# Swapping nanobody side chains against a bacterial nucleotidyltransferase domain

A tyrosine on one of the target's helices marks this binding site. Hydrophobic side chains lie to one side of it, a run of arginines follows it, and acidic residues sit on nearby strands and loops. The target is a bacterial nucleotidyltransferase domain-containing protein, and the binder is a nanobody.

Target sequence: MLDKETVVKLAERYALEVVKMLNPQAVVLFGSYAKGTAKVDSDIDIAVILNDFTGDYLEIYKQLYRLRRNISADIEPVLLDSSRDDSGFVAEVLKTGQILGTHSN

Starting nanobody: EVQLVESGGGVVQPGRSLRLSCAASGFTIHFGSQHWVRQAPGKGLEWIGNIFKSGIEFYNPSLKSLVTISRDDSTNTLYLQMNSLRAEDTAIYYCARDFVLRDGDDPDKTFSWGKGTLVTVSS

Co-folded model of the target and the binder:
């Protein structure tokens, strides 16, 4: 469907806006596009990684979904917390994904 | 027409378990993320958790040990299993999907919501 270069550009645009909005620990492209196994109906999977988040998850998800409208409806954000990585999923995403943005001081 | 219909609520004694259902129509739950949210009387909405398209589940840390989200792709139904219920779990429980801009969608929506199902935890 979309080629990898187009997907990365869309993901980078999204990551830039997420960094401005939340200043997360990292924004990472993962899933099938990052692995090169994407199919025609694949989402653009974006991990938004926070550290020790204590705010309102629903409000952040609302902002993340609103933000994708100006970029691509194929973007699928997931909100993660690196301080609570019991399953190892955050570690796996950081290891195998494409880092698009990181925390700015 | 996209619809989410919650069911399984009712009055339940403290310490008991309850499984809520969310039947989806007009879209396929396998291809997106779905969320459970609740609203206790007089309070704001509280995010419970979501299930990612791969089947991985993420939970509000305050509720992590109390709830489990699952789904059945063959019946297009999302579930919330709640255990060891307490009076503070009395709430209207909603399922929601990530918003995807489609024909007829309100451009200001960020979620598509069900009507909710009331759970009352009372002796």
């Amino acid at each position: 469907m979309l080629d990898k270069e187009t997907v990365v550009k869309l993901a980078e645009r999204y990551a830039l806006e997420v960094v401005k909005m939340l200043n997360p620990q990292a924004v990472v492209l993962f899933g099938s596009y990052a692995k090169g196994t994407a199919k025609v109906d694949s989402d653009i999977d974006i991990a938004v990684i926070l550290n020790d988040f204590t705010g309102d998850y629903l409000e952040i998800y609302k902002q993340l979904y609103r933000l994708r409208r100006n970029i691509s409806a194929d973007i699928e954000p997931v909100l993660l917390d690196s301080s609570r990585d019991d399953s190892g999923f955050v570690a796996e995403v950081l290891k195998t994904g494409q880092i698009l943005g990181t925390h700015s001081n | 027409e996209v619809q989410l219909v919650e069911s399984g609520g009712g009055v339940v004694q403290p310490g008991r378990s309850l499984r809520l259902s969310c039947a989806a129509s007009g879209f396929t739950i396998h291809f997106g993320s779905q969320h459970w949210v609740r609203q206790a009387p007089g309070k704001g909405l509280e995010w419970i958790g979501n299930i990612f398209k791969s089947g991985i589940e993420f939970y509000n840390p305050s509720l992590k040990s109390l709830v489990t989200i699952s789904r059945d792709d063959s019946t297009n139904t999302l579930y919330l299993q709640m255990n060891s219920l307490r009076a503070e779990d009395t709430a209207i429980y909603y399922c929601a999907r990530d918003f995807v801009l489609r024909d007829g969608d309100d451009p200001d929506k960020t979620f598509s919501w069900g009507k909710g199902t009331l759970v009352t935890v009372s002796s």

All structures and binding outcomes here are computed, and would take experiments to confirm. Numbering runs sequentially along each chain, without an antibody scheme. Every swap is made in the binder, on the best design so far, either in its framework or in its binding loops, CDR1 to CDR3.

## Trial 1: F to Y at position 52, F to W at position 99

In CDR2, F52 rests against target F30, D45, E76 and V78. In CDR3, F99 makes a backbone hydrogen bond to target R68. Predicted binding is essentially unchanged, and neither swap is kept. Y52 hydrogen-bonds to target D45 while W99 finds no steady partner, so a gain and a loss may cancel.

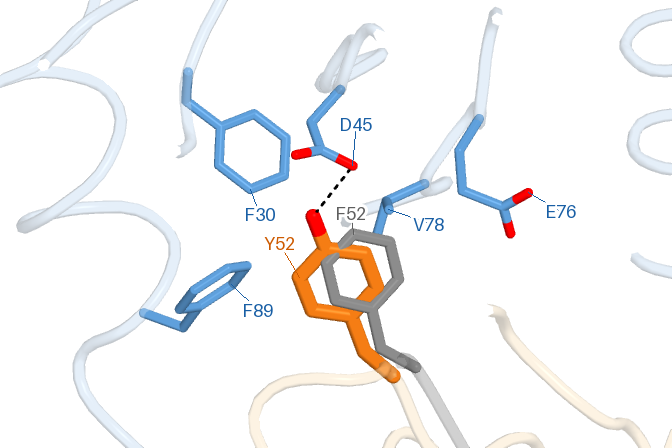
F to Y at position 52, with the old side chain gray, the new one orange, and target F30, D45, E76, V78 and F89 blue. In every panel, a dashed line is a polar contact in that particular model; the text counts only contacts that most of the models share.

## Trial 2: F to K at position 99

F99, which meets target R68 through a backbone bond, now changes alone. The lysine comes out ahead in the prediction and is carried forward. It only grazes target R68, so the contacts do not explain the gain.

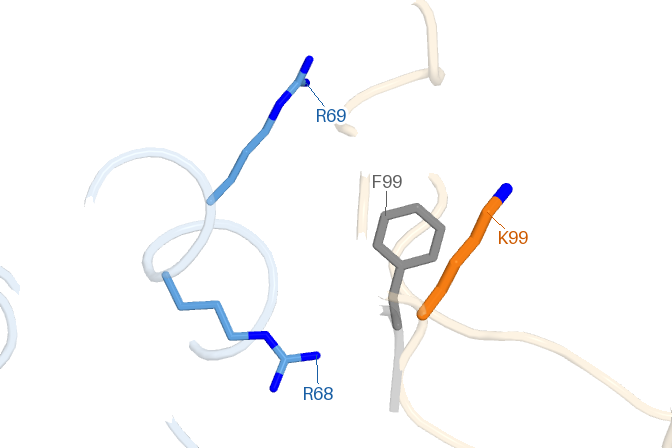
F to K at position 99, near target R68 and R69.

## Trial 3: H to I at position 35, K to R at position 53, K to Q at position 99

H35 in CDR1 lies against target Y61 and hydrogen-bonds to Y65, the landmark tyrosine. K53 in CDR2 forms salt bridges with target D43 and D45, and K99 grazes target R68. Predicted binding is greatly reduced, and the swaps are dropped. The binder shifts: I35 merely brushes target L58, R53 bridges target D43 but not D45, and Q99 has no steady contact. Losing the hold on both tyrosines is one plausible cause.

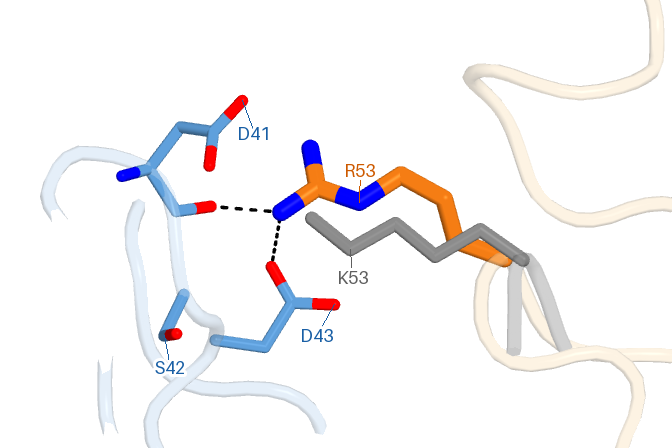
K to R at position 53, near target D41, S42 and D43, with the old binder overlaid on the new pose.

## Trial 4: H to W at position 35, T to E at position 110, F to Y at position 111

H35 holds the two target tyrosines. In CDR3, T110 touches target K62, Y65 and R66, and F111 touches target L58, K62 and Y65. This set is far inferior by the score. W35 covers target L58, Y61 and Y65 without the hydrogen bond, while E110 and Y111 largely let go. The bulkier rings may crowd CDR3 off the helix.

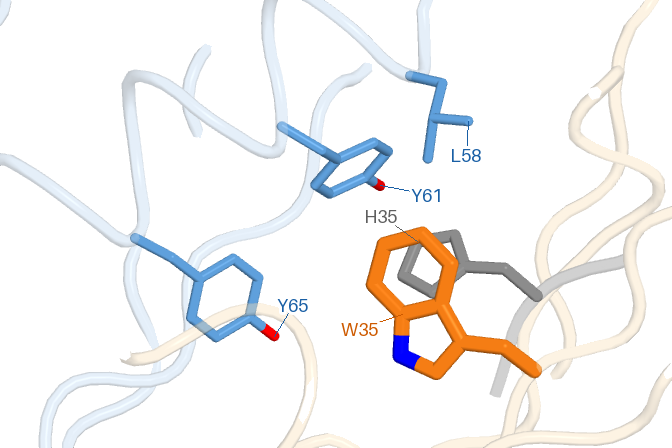
H to W at position 35, among target L58, Y61 and Y65.

## Trial 5: H to I at position 35, T to Q at position 110

Both old residues meet target Y65, H35 by a hydrogen bond and T110 by packing. The pair comes out far behind in the prediction. No reliable binding arrangement emerges, so there are no new contacts to interpret.

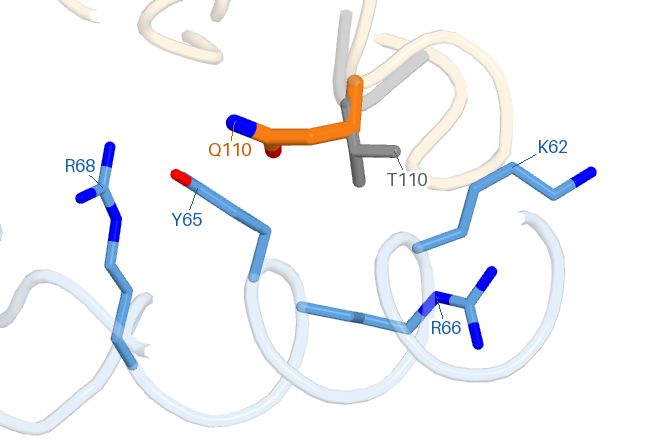
T to Q at position 110, with target K62, Y65, R66 and R68.

## Trial 6: P to E at position 107

P107 in CDR3 lightly brushes target R66 and R69. Predicted binding is about the same, and proline stays. Glutamate could pair with either arginine, but it remains just as peripheral, which may be why its charge adds nothing.

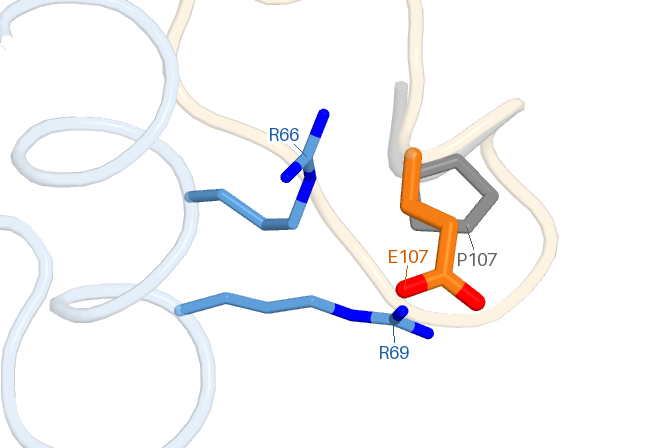
P to E at position 107, near target R66 and R69.

## Trial 7: F to R at position 52, D to P at position 98

F52 now leans on target F30 and V78. D98 in CDR3 touches target Y65 and bridges R68, but sits near the target's negative E76. Together the swaps are predicted to stabilize the complex, and both are kept. R52 forms a salt bridge with target D45 and hydrogen-bonds to the backbone of E76 and P77, while P98 retains target Y65. The new polar bonds, relief of charge repulsion, or both could be responsible.

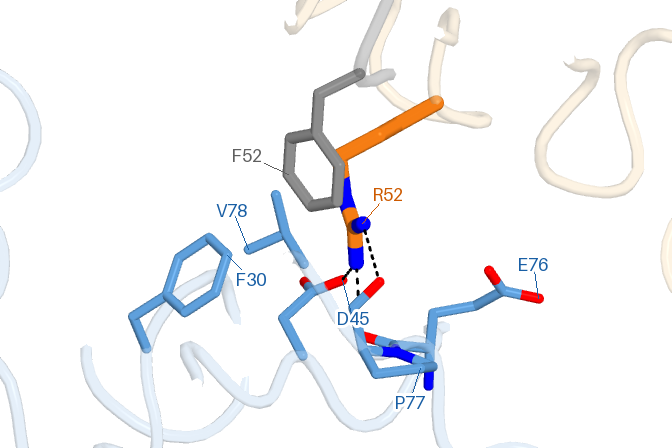
F to R at position 52, beside target F30, D45, E76, P77 and V78.

## Trial 8: N to D at position 50, L to Q at position 101, F to V at position 111

N50 in CDR2 skims target Y61, L101 in CDR3 rests on target R69, and F111 lies against target K62 and Y65. The set is predicted to destabilize the complex severely. Q101 keeps its partner, but D50 and V111 have none. Binder H35 also loses target Y61 and binder R52 loses its salt bridge, suggesting that the disturbance spreads.

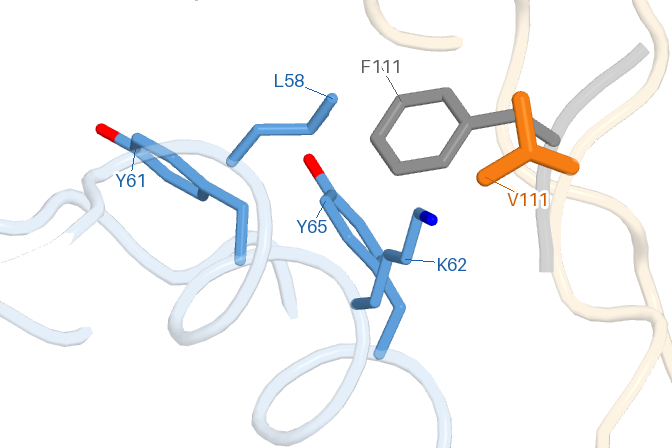
F to V at position 111, near target L58, Y61, K62 and Y65.

## Trial 9: F to I at position 58, R to S at position 102, F to H at position 111

F58 in CDR2 covers a hydrophobic patch of target V78, L80 and F89. In CDR3, R102 grazes target R69, and F111 meets target K62 and Y65. The prediction is roughly a tie, so nothing is adopted. I58 covers the same patch and H111 disengages. S102 gains backbone bonds to target R66 and R69, perhaps compensating.

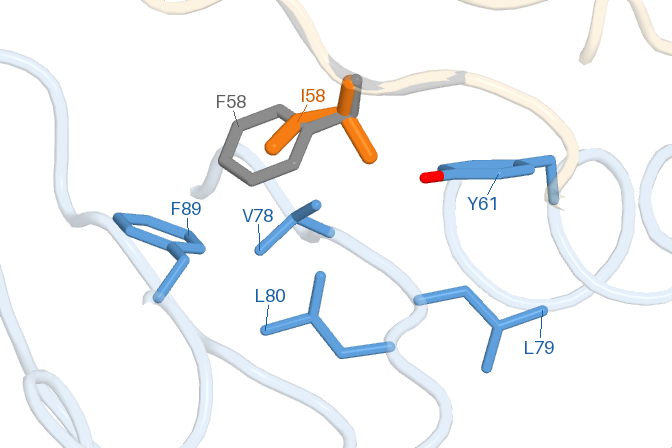
F to I at position 58, with target Y61, V78, L79, L80 and F89.

## Trial 10: R to L at position 52, L to D at position 101, R to F at position 102

R52 bonds to target D45, E76 and P77, while L101 rests on target R69 and R102 hardly reaches it. Predicted binding is improved, and all three swaps join the best design so far. L52 trades the polar bonds for packing against target E76 and V78. D101 has no steady contact, but F102 lies against target R69, and both F102 and binder G104 make backbone bonds to it. Aromatic rings suit arginine's flat, charged group, which may contribute, though no swap is isolated.

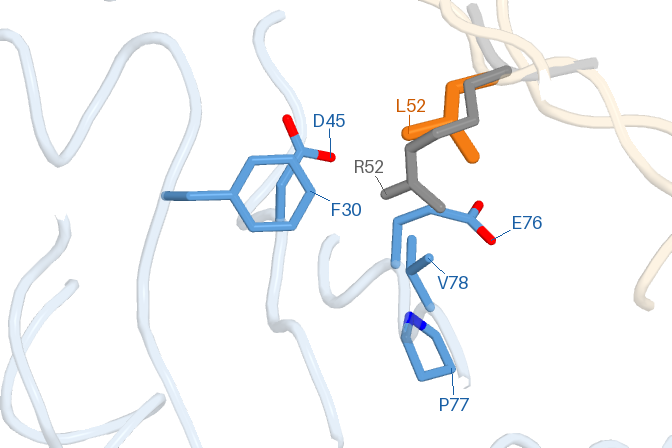
R to L at position 52, beside target F30, D45, E76, P77 and V78.

## Trial 11: S to I at position 33, G to D at position 104, P to V at position 107

S33 in CDR1 hydrogen-bonds to target E76, G104 bonds to target R69, and P107 now nestles against target K62, Q63 and R66. The variant is inferior by the score. D104 preserves the backbone bond, V107 loses target Q63, and I33 touches target E76 without bonding. Depriving that carboxylate of a polar partner is a likely cost.

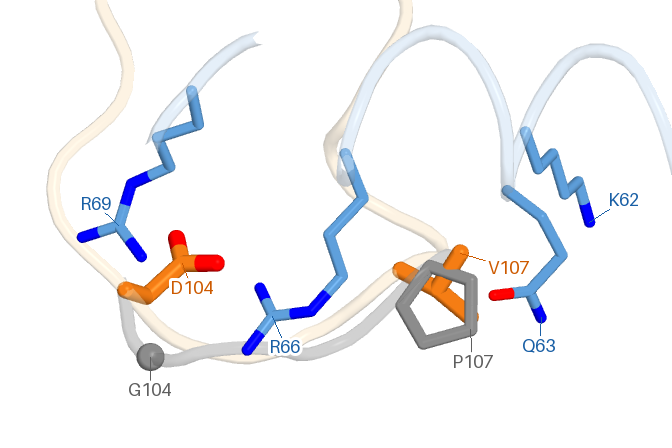
P to V at position 107 and G to D at position 104, near target K62, Q63, R66 and R69.

## Trial 12: P to K at position 98, K to D at position 99

P98 sits on target Y65, and K99 now has a backbone bond to target R68. These swaps come out behind in the prediction. K98 brings a positive charge beside target R68, D99 loses the bond, and binder F102 leaves target R69. Repulsion or a loosened loop could explain the decline.

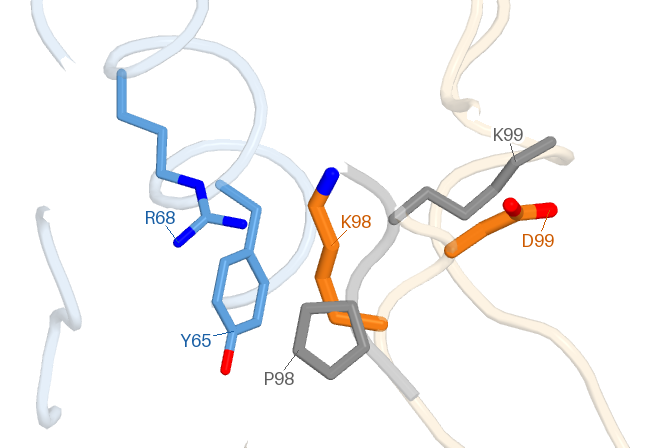
P to K at position 98 and K to D at position 99, beside target Y65 and R68.

## Trial 13: F to R at position 58

F58 spans target V78, L80 and F89. With arginine, predicted binding is effectively unchanged, and phenylalanine remains. R58 still reaches target L80 and F89, and binder I56 picks up F89 too. Arginine's long hydrocarbon stem may partly stand in for the ring.

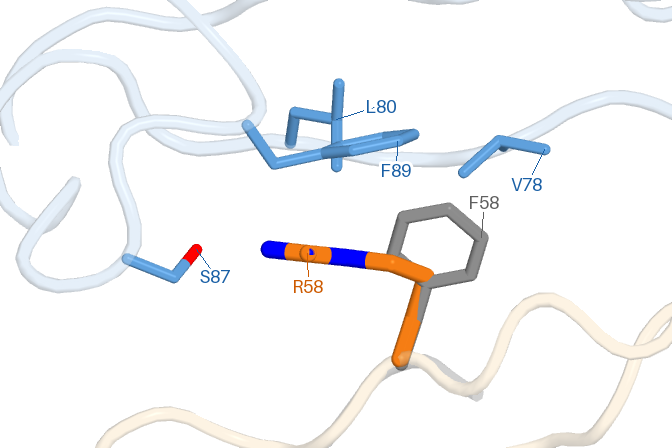
F to R at position 58, with target V78, L80, S87 and F89.

## Trial 14: F to K at position 31, F to V at position 58

F31 in CDR1 scarcely reaches target D41, while F58 covers the hydrophobic patch. The pair is about level by the score and is not kept. K31 has no steady partner, and V58 touches only target V78. New contacts from binder I56 to target F89 and binder S62 to target R84 may make up the difference.

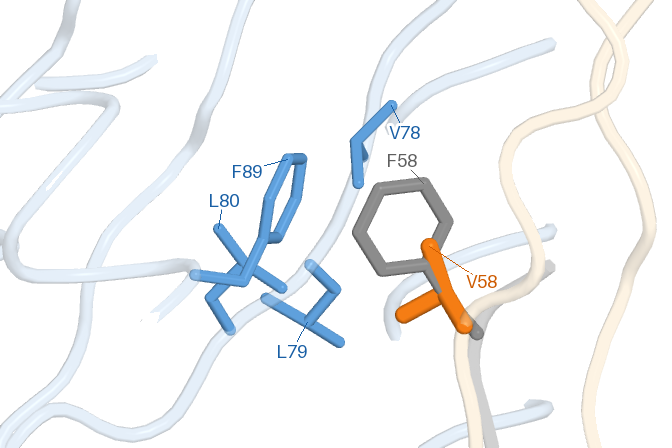
F to V at position 58, with target V78, L79, L80 and F89.

## Trial 15: S to I at position 33

S33, the hydrogen-bond partner of target E76, now changes alone. Predicted binding is reduced. As in trial 11, I33 puts a nonpolar group against the carboxylate, and binder L52 loses its contact there. This swap suffices for a loss, probably because the acid prefers a small hydrogen-bond donor.

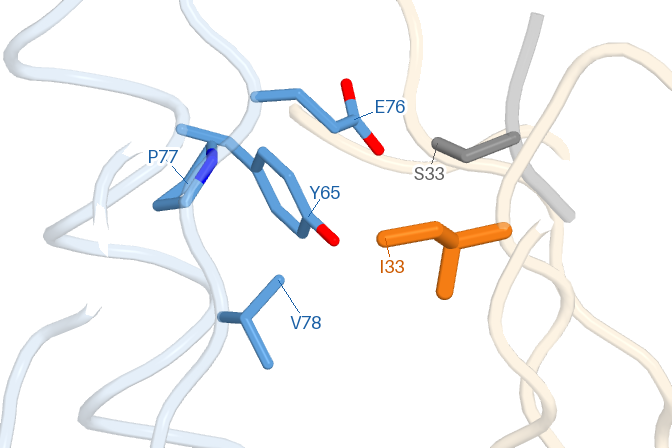
S to I at position 33, near target Y65, E76, P77 and V78.

## Trial 16: I to N at position 56, F to T at position 58, G to L at position 104

I56 in CDR2 brushes target F30, F58 covers the hydrophobic patch, and G104 bonds to target R69. The combination is predicted to destabilize the complex. N56 meets target F89 and T58 keeps target L80 and F89, but L104 loses the backbone bond. That loss, or more polar residues on the patch, could be the cause.

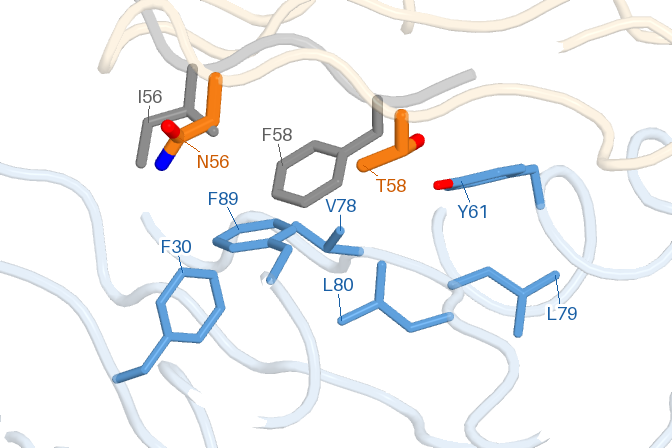
F to T at position 58 and I to N at position 56, with target F30, Y61, V78, L79, L80 and F89.

## Trial 17: H to I at position 35

H35 lies against target Y61 and Y65 and hydrogen-bonds to the latter. Isoleucine alone comes out behind in the prediction. It abandons both tyrosines and only skims target L58, which binder F111 also releases. Since tryptophan kept the packing in trial 4 yet that design fared poorly, histidine's compact size and hydrogen bond may both matter.

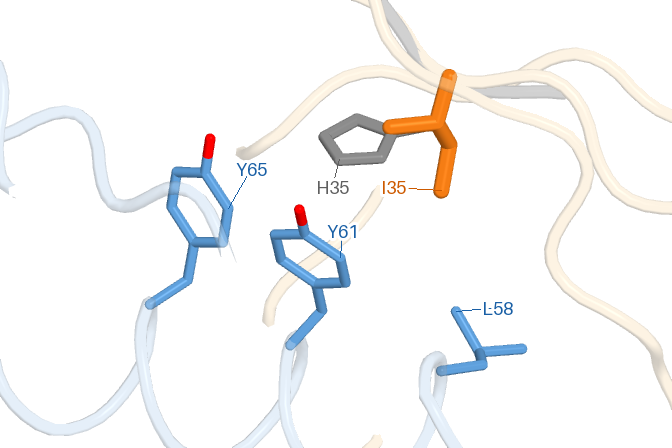
H to I at position 35, among target L58, Y61 and Y65.

## Trial 18: F to Y at position 31, D to W at position 105

F31 grazes target D41, and D105 in CDR3 forms a salt bridge with target R66. Predicted binding holds about steady, and neither swap is kept. Y31 stays marginal, while W105 lies against target R66, perhaps replacing charge attraction with aromatic contact.

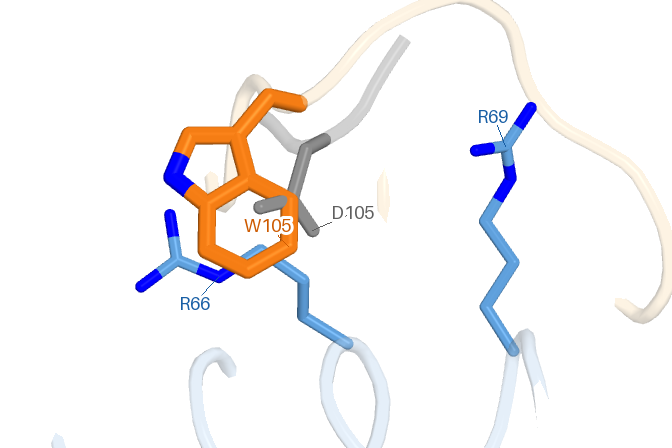
D to W at position 105, near target R66 and R69.

## The final design and what the target wants

The best design overall comes from trial 10 and is far superior to the start by the score. It carries L52, P98, K99, D101 and F102.

Final nanobody: EVQLVESGGGVVQPGRSLRLSCAASGFTIHFGSQHWVRQAPGKGLEWIGNILKSGIEFYNPSLKSLVTISRDDSTNTLYLQMNSLRAEDTAIYYCARPKVDFDGDDPDKTFSWGKGTLVTVSS

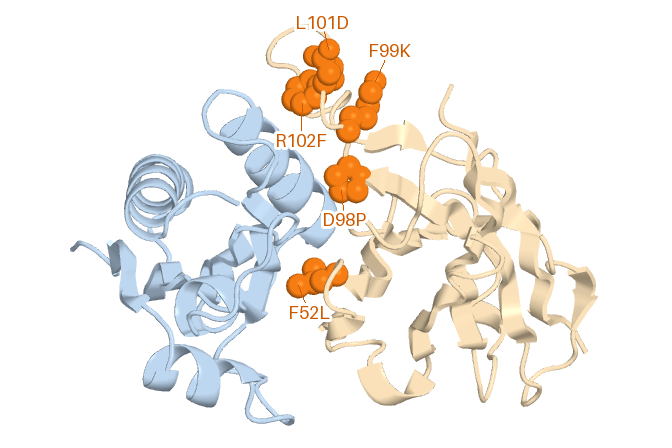
The final complex, with the target pale blue, the binder pale orange, and side chains that differ from the start as orange spheres.

The predictions favor compact polar residues in CDR1: histidine at position 35 for target Y61 and Y65, and serine at position 33 for target E76. Isoleucine alone at either position reduces predicted binding. Nearby, binder V37, L45, W47 and W113 form a hydrophobic surround for target L58, although these were never varied. Binder F111 joins them, and two of the three sets replacing it fall far behind.

Along the target's arginines, the favored CDR3 has proline at position 98 against target Y65, lysine at 99, and phenylalanine at 102 and glycine at 104 bonding through the backbone to target R69. Only the lysine's benefit is isolated. A charge at position 98 appears awkward, since aspartate approaches target E76 and lysine approaches target R68.

CDR2 looks more permissive. Leucine at position 52 belongs to the best combination, but aromatic residues and arginine also find partners there. Position 58 accepts several side chains with hydrocarbon to offer the patch of target V78, L80 and F89. The predictions leave room for variation at these sites and at binder positions 31 and 105, while disfavoring swaps that strip the hydrogen bonds from target Y65 and E76.